The target is a DUF7662 domain-containing protein from Bacillales, and the sequence used here may be just one domain of it. The site is a patch of helical surface, with a strand and a loop alongside. The binder is a nanobody of 121 residues.

Target sequence: MRGEKYLQLQQFLKSNGSECITLSFGNIEMILGFKLPDSAYKYSAWWSNNIGSHTQAHSWVDAGYKTQSIQLGNQVIFKKDIIR

Starting nanobody: QVQLVESGGGLVQPGGSLRLSCAASGIISRILLVGWYRQAPGKQRELVARSMSDGSTIYADSVKGRFTISRDNDKSTVYLQMNSLKPEDTAVYYCNILYQPYGSRTVIESWGQGTQVTVSS

Co-folded model of the target and the binder:
């Protein structure tokens, strides 16, 4: 299952024209409508851009973003790969 | 910078309807997400409904089919239409927005002061 659970984050980022956007964990949960799993709070690897091993990565990678910086429990910086 | 003012709360009988309004004032910026939360006495604040700029919406299970979130085209006012109200819906209702000032990487969260909704038999 490639990302239906986190589709709301993908839709949010797709509609965002910003090169770089910082979202708190609370912002992300508000976008999703549910709380992130414990592993998202505990492990920076949960935020890996590798869509082969981290299916949740589809939600930002398929929107044209990658995680640039992770402060666990606080915020995530998403950076657009291609600005066109 | 953005100030939110809720209105439309009040006392209503079970089965009745109310329409809450949330007026945004302040700087013109890109509104990314709008939402309604509620807090009953002794309980934690909970999500009621939220809407994103692409029109997608989420509702709490307890209000699905009864409540509708909407906003006007200029995105300065957010509404919550509440139908078939139940005593369990009694709470202070808060609106919030996530917005991004033009040219900023920062997303800012703003909350209103709340409006009381009371559903009594």
């Amino acid at each position: 299952m490639r990302g239906e659970k986190y589709l709301q984050l993908q839709q949010f980022l797709k509609s965002n024209g910003s090169e770089c956007i910082t979202l708190s964990f609370g912002n992300i949960e508000m976008i999703l409508g549910f709380k992130l799993p414990d592993s998202a709070y505990k492990y920076s690897a949960w935020w890996s851009n590798n869509i082969g091993s981290h299916t949740q990565a589809h939600s930002w990678v398929d929107a044209g973003y990658k995680t640039q910086s992770i402060q666990l429990g606080n915020q995530v910086i998403f950076k657009k790969d291609i600005i066109r | 910078q953005v100030q939110l003012v809720e209105s439309g709360g009040g006392l209503v009988q079970p089965g009745g309807s109310l329409r809450l309004s949330c007026a945004a004032s302040g700087i013109i910026s890109r509104i990314l997400l709008v939402g309604w939360y509620r807090q009953a006495p002794g309980k934690q604040r909970e999500l009621v409904a939220r809407s994103m700029s692409d029109g997608s919406t989420i509702y709490a299970d307890s209000v699905k089919g009864r409540f509708t979130i909407s906003r006007d085209n200029d995105k300065s006012t957010v509404y919550l239409q509440m139908n078939s109200l139940k005593p369990e819906d009694t709470a202070v209702y808060y609106c919030n927005i996530l917005y991004q000032p033009y040219g900023s990487r920062t997303v800012i969260e703003s909350w209103g002061q709340g409006t009381q909704v009371t559903v009594s038999s």

Numbering runs sequentially along each chain and follows no antibody scheme. Every structure here is a model, and every verdict on binding comes from a prediction about the interface, with nothing measured.

At the start, the nanobody's CDR1 and CDR2 loops lie against the target's helices, while CDR3 reaches both a helix and the strand. Each step is compared with the current lead, initially this starting design.

Q: What does Leu33Pro/Gln100Asn do?

A: It gives a predicted loss. Leu33 in CDR1 packs against the target's Met30 and Ile31, and Gln100 in CDR3 hydrogen-bonds to its Ser18, but the variant cannot be placed reliably. Proline may distort the backbone, or the shorter asparagine may fall out of reach.

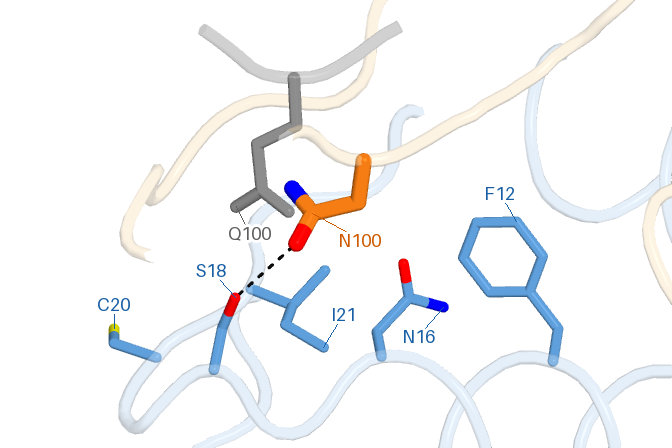
Gln100Asn near the target's Asn16, Ser18 and Cys20, with the old side chain gray, the new one orange and target residues blue. These views use one predicted model apiece and draw its polar contacts as dashes; the text counts only contacts that most of the models share.

Q: How does Arg105Glu in CDR3 fare?

A: Computed binding holds steady. Both residues rest on the target's Cys20 and form a backbone-to-backbone hydrogen bond with its Thr22. That bond needs no particular side chain, which may be why reversing the charge matters so little.

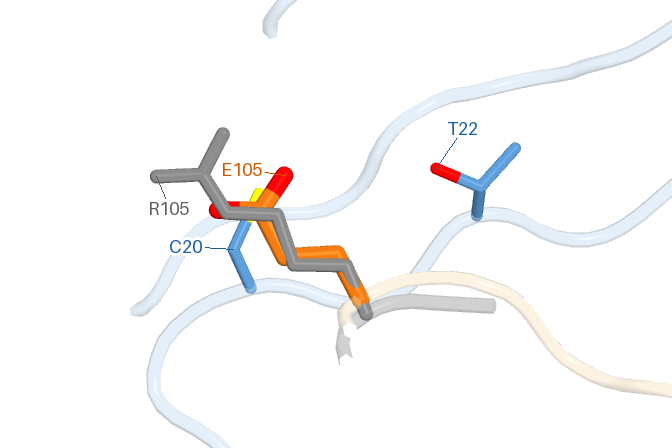
Arg105Glu beside the target's Cys20 and Thr22.

Q: What comes of Met52Phe in CDR2?

A: The modelled interface improves, and this becomes the current lead. Methionine packs against the target's Phe12, while phenylalanine covers Gln11 as well. A broad, rigid ring plausibly suits this helix face better than a flexible chain. Elsewhere, the binder's Leu33 trades Met30 and Ile31 for Phe12, and its Ser53 gains a hydrogen bond to the backbone of the target's Ser15.

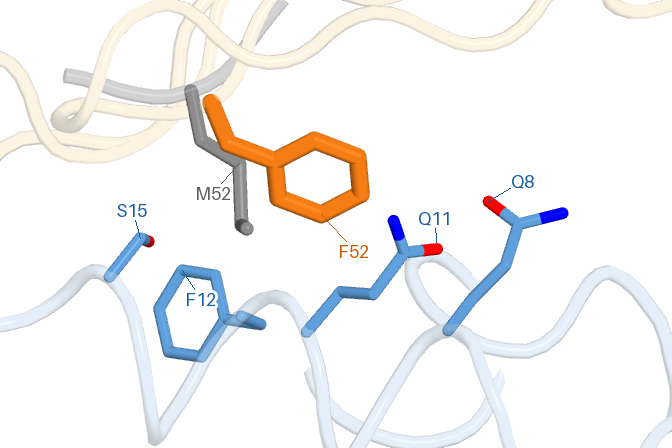
Met52Phe near the target's Gln11 and Phe12, with the old binder laid onto the new pose.

Q: What about Thr106Ile in CDR3?

A: No real change in affinity is expected, so the current lead stays. Threonine only grazes the target's Thr22, and isoleucine finds no lasting contact. The binder's Ser56 picks up a hydrogen bond to the target's Gln11, without evident benefit.

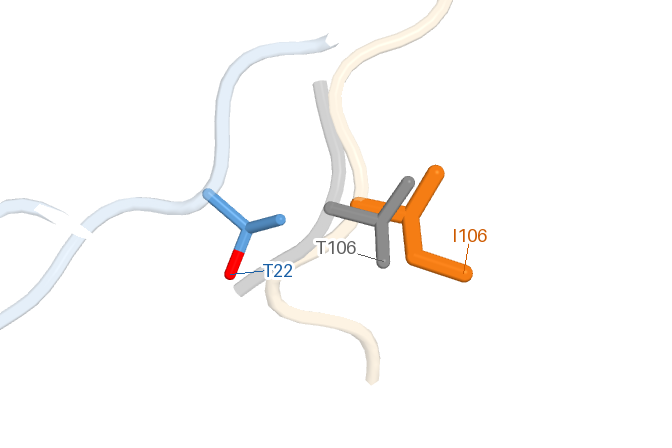
Thr106Ile beside the target's Thr22.

Q: What is the effect of Arg50Ser/Gln100Asp?

A: Computed binding goes down sharply. Arg50 in CDR2 hydrogen-bonds to the target's Gln8 and to the backbone of its Met30 and Ile31, and also packs on Ile31. Serine keeps none of this. Asp100 also loses touch, but Gln100 only brushes the target's Ser18 and Ile21 in the current lead. Removing arginine is therefore the likelier cause, though it is not tested alone.

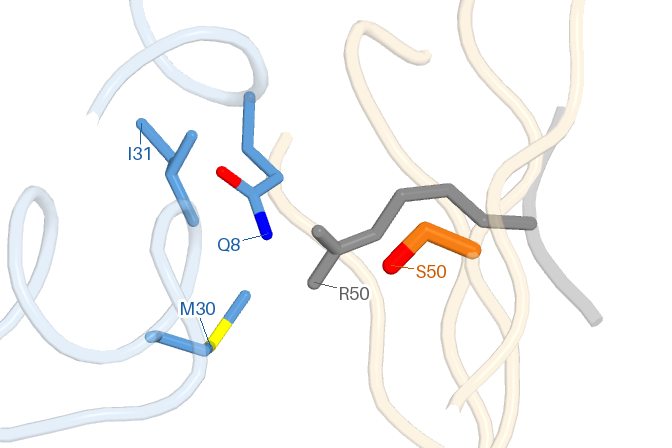
Arg50Ser near the target's Gln8, Met30 and Ile31.

Q: How does Leu98Phe in CDR3 compare?

A: The prediction is essentially level, and the replacement is not kept. Phenylalanine retains leucine's packing against the target's Met30 and Ile31 and extends to Asn27. The binder's Trp111 gains contact with Met30, but its Glu109 lets go of that residue and Val107 leaves Asn27, so the changes may cancel.

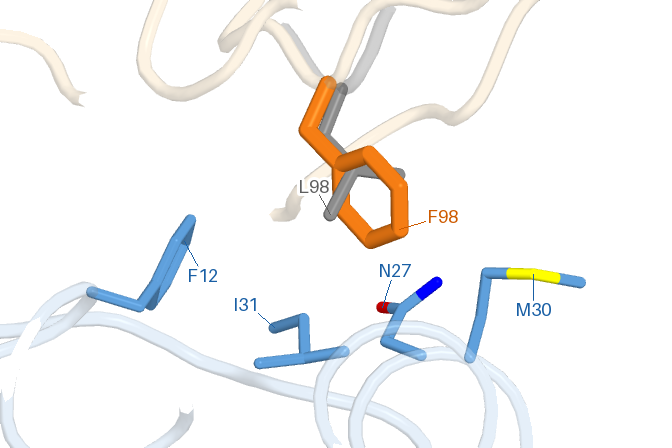
Leu98Phe among the target's Phe12, Asn27, Met30 and Ile31.

Q: And Leu98Arg?

A: This is a large predicted loss. Leucine sits against the target's hydrophobic Met30 and Ile31, and with arginine the model finds no convincing pose. Burying a charge among nonpolar side chains is costly, which probably explains it.

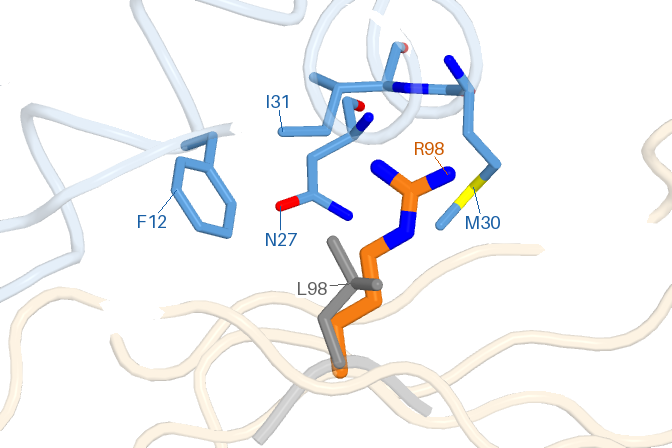
Leu98Arg near the target's Met30 and Ile31, with the variant laid onto the earlier design's pose.

Q: What happens with Ser53Pro/Asp54Ser/Leu98Tyr/Glu109Val?

A: The modelled interface deteriorates badly. In CDR2, Pro53 still touches the target's Ser15 but lacks serine's hydrogen bonds to it, and Ser54 only skims the same residue, where aspartate packs against it. In CDR3, Tyr98 adds Phe12 to leucine's Met30 and Ile31 contacts, and Val109 keeps glutamate's contact with Met30. The weakened hold on Ser15 is a plausible culprit, though the replacements cannot be separated.

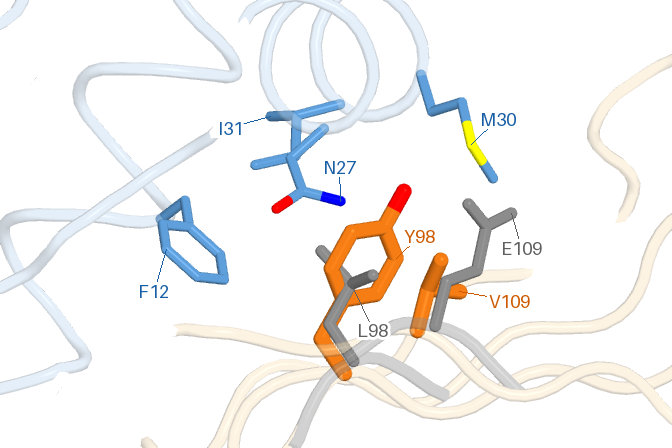
Leu98Tyr and Glu109Val near the target's Phe12, Asn27, Met30 and Ile31.

Q: What does Phe52Pro bring?

A: It is expected to reduce affinity greatly. The ring that covers the target's Gln11 and Phe12 is gone, and no dependable pose emerges. Proline offers much less surface and may also bend CDR2 out of shape.

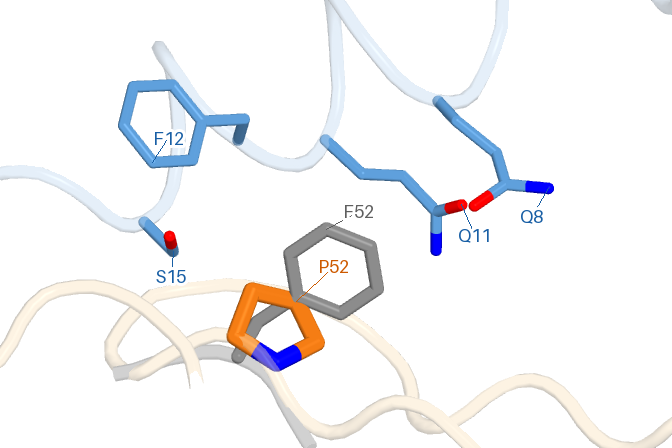
Phe52Pro near the target's Gln11 and Phe12, with the variant laid onto the earlier design's pose.

Q: How does Leu32Val/Leu98Arg/Arg105Ile/Glu109Arg turn out?

A: Computed binding drops steeply. In the current lead, these positions touch the target's Phe12, its Met30 and Ile31, its Cys20 and Thr22, and Met30 again, respectively. The variant's placement is uncertain. Since Leu98Arg alone gives a similar result, this says little about the other replacements.

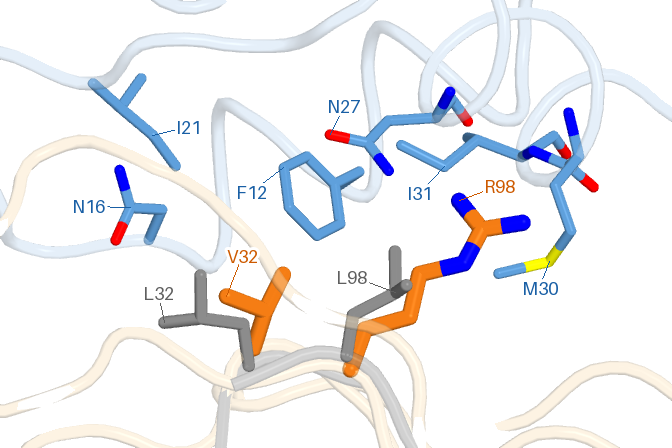
Leu98Arg and Leu32Val near the target's Phe12, Met30 and Ile31, with the variant laid onto the earlier design's pose.

Q: What follows from Leu32Phe/Arg50Ile/Asp54Ala/Thr106Glu?

A: A heavy predicted loss follows, with no trustworthy pose. Isoleucine cannot supply Arg50's hydrogen bonds, making it a reasonable suspect. However, Leu32 on the target's Phe12, Asp54 on its Ser15 and Thr106 near its Thr22 all change too.

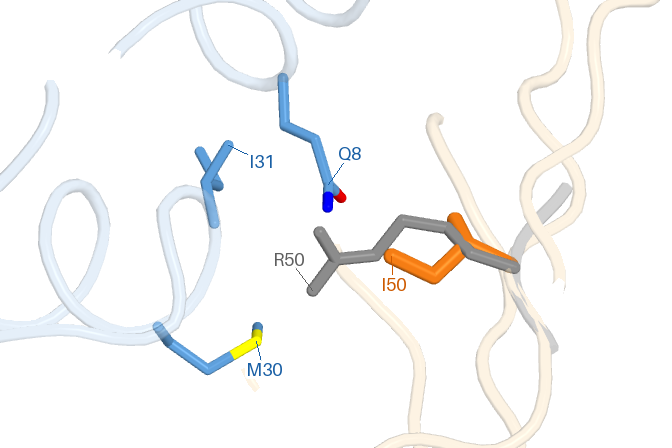
Arg50Ile near the target's Gln8, Met30 and Ile31, with the variant laid onto the earlier design's pose.

Q: Where does Arg50Glu/Phe52His/Leu98Phe/Arg105Asn land?

A: The modelled interface deteriorates severely, and the binder has no settled position. Glutamate cannot donate hydrogen bonds to the target's backbone carbonyls as Arg50 can, and histidine puts a smaller, more polar ring against its Phe12. These seem likelier causes than Phe98, which is neutral alone, or Asn105, at a position that tolerates a charge reversal.

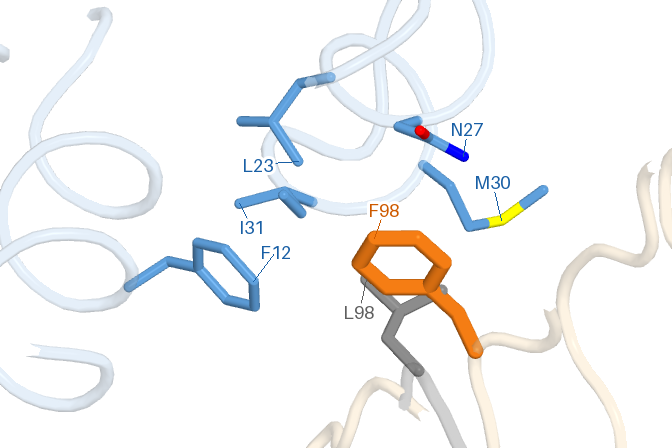
Leu98Phe among the target's Phe12, Leu23, Asn27, Met30 and Ile31.

Q: What does Arg105Ser do?

A: Computed binding goes up, and the variant takes over as the current lead. Serine preserves the packing on the target's Cys20 and the backbone bond with Thr22, while adding another hydrogen bond to Thr22. A short hydroxyl side chain may fit this strand in a way arginine and glutamate do not. The binder's Gln100 also bonds to Ser18 and the Cys20 backbone, although Val107 loses packing on Ile21 and Asn27.

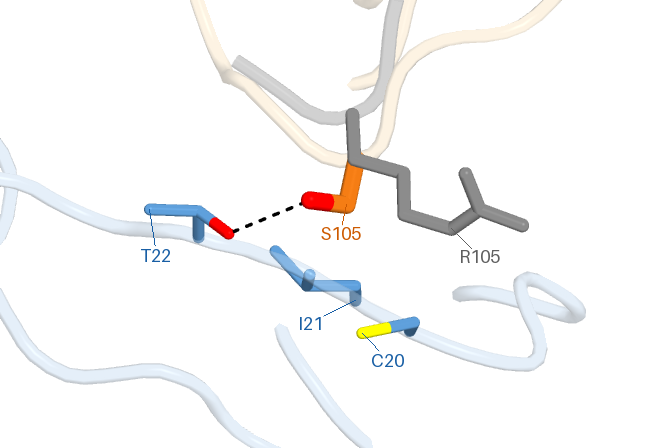
Arg105Ser beside the target's Cys20, Ile21 and Thr22.

Q: Does Phe52Tyr make a difference?

A: Predicted affinity hardly moves, so phenylalanine stays. Tyrosine keeps the packing on the target's Gln11 and Phe12 and adds a hydrogen bond to Gln11, while the binder's Ile58 loses contact with Gln8. The ring, shared by both residues, appears to matter more than the hydroxyl.

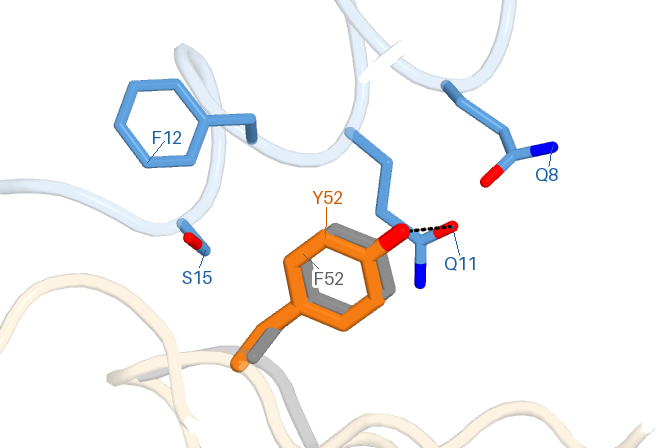
Phe52Tyr near the target's Gln8, Gln11 and Phe12.

Q: What is the result of Arg30Asn/Leu98Phe?

A: It is a predicted gain, and both replacements enter the current lead. In CDR1, Asn30 keeps arginine's hydrogen bond to the target's Ser18 but not its packing there. Phe98 holds Met30 and Ile31 and exchanges leucine's Phe12 contact for Asn27. The binder's framework residues Tyr37 and Trp111 also close onto Met30. Leu98Phe is neutral on an earlier design, so the benefit could come from Asn30, the pairing or the changed background.

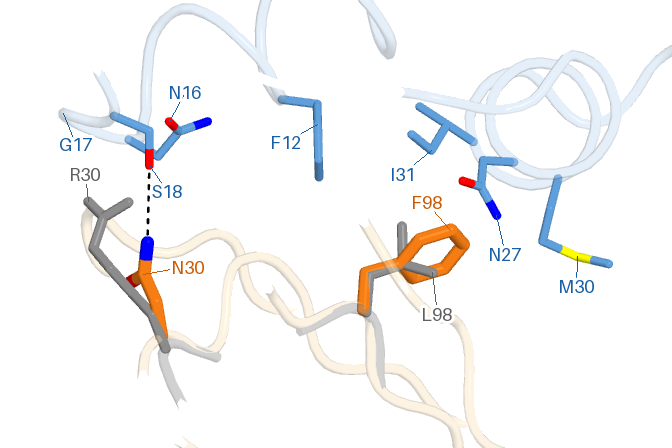
Leu98Phe and Arg30Asn, with the target's Phe12, Ser18, Asn27, Met30 and Ile31.

Q: How does Leu32Asp/Ser56Val/Thr106Ile/Glu109Leu fare?

A: It is expected to enhance affinity, and the set is kept. Asp32 in CDR1 retains leucine's packing on the target's Phe12 and Asn16 and adds a hydrogen bond to Asn16. Val56 in CDR2 swaps a hydrogen bond to Gln11 for packing, while the binder's Asp54 now bonds to that glutamine. Ile106 settles onto Thr22, and Leu109 offers Met30 a nonpolar partner in place of a charged one. The binder's Gln100 shifts from Ser18 and Cys20 to Asn16, and its Asn30 releases Ser18. No single replacement can take the credit.

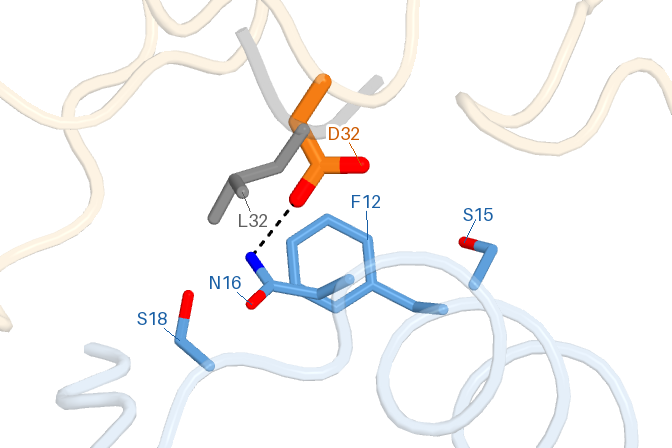
Leu32Asp near the target's Phe12, Ser15, Asn16 and Ser18.

That design is the best overall, with a confidently modelled interface and far better predicted binding than the start. It carries Arg30Asn/Leu32Asp/Met52Phe/Ser56Val/Leu98Phe/Arg105Ser/Thr106Ile/Glu109Leu.

Final nanobody: QVQLVESGGGLVQPGGSLRLSCAASGIISNIDLVGWYRQAPGKQRELVARSFSDGVTIYADSVKGRFTISRDNDKSTVYLQMNSLKPEDTAVYYCNIFYQPYGSSIVILSWGQGTQVTVSS

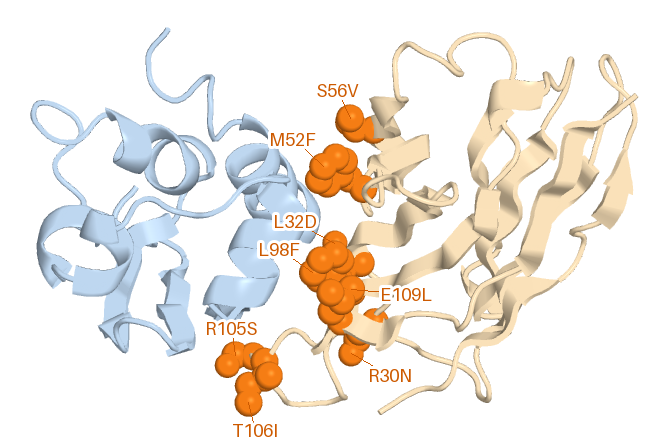
The whole final complex, with the target pale blue, the binder pale orange and side chains that differ from the start as orange spheres.

The predictions favor a binder that covers the target's Phe12, Met30 and Ile31 with hydrophobic side chains and surrounds them with hydrogen bonds. Binder position 52 does best with phenylalanine or tyrosine, position 98 takes leucine or phenylalanine, and position 105 prefers serine against the target's Thr22. Arg50 and Ser53 look worth preserving for their bonds to the helices, though they are only ever replaced in combinations. Asp32 and nonpolar residues at 56, 106 and 109 are supported only as a group.

The clearest things to avoid are arginine at 98 and proline at 52. Prolines at 33 and 53 are also suspect, as is any replacement that strips away Arg50's hydrogen bonds.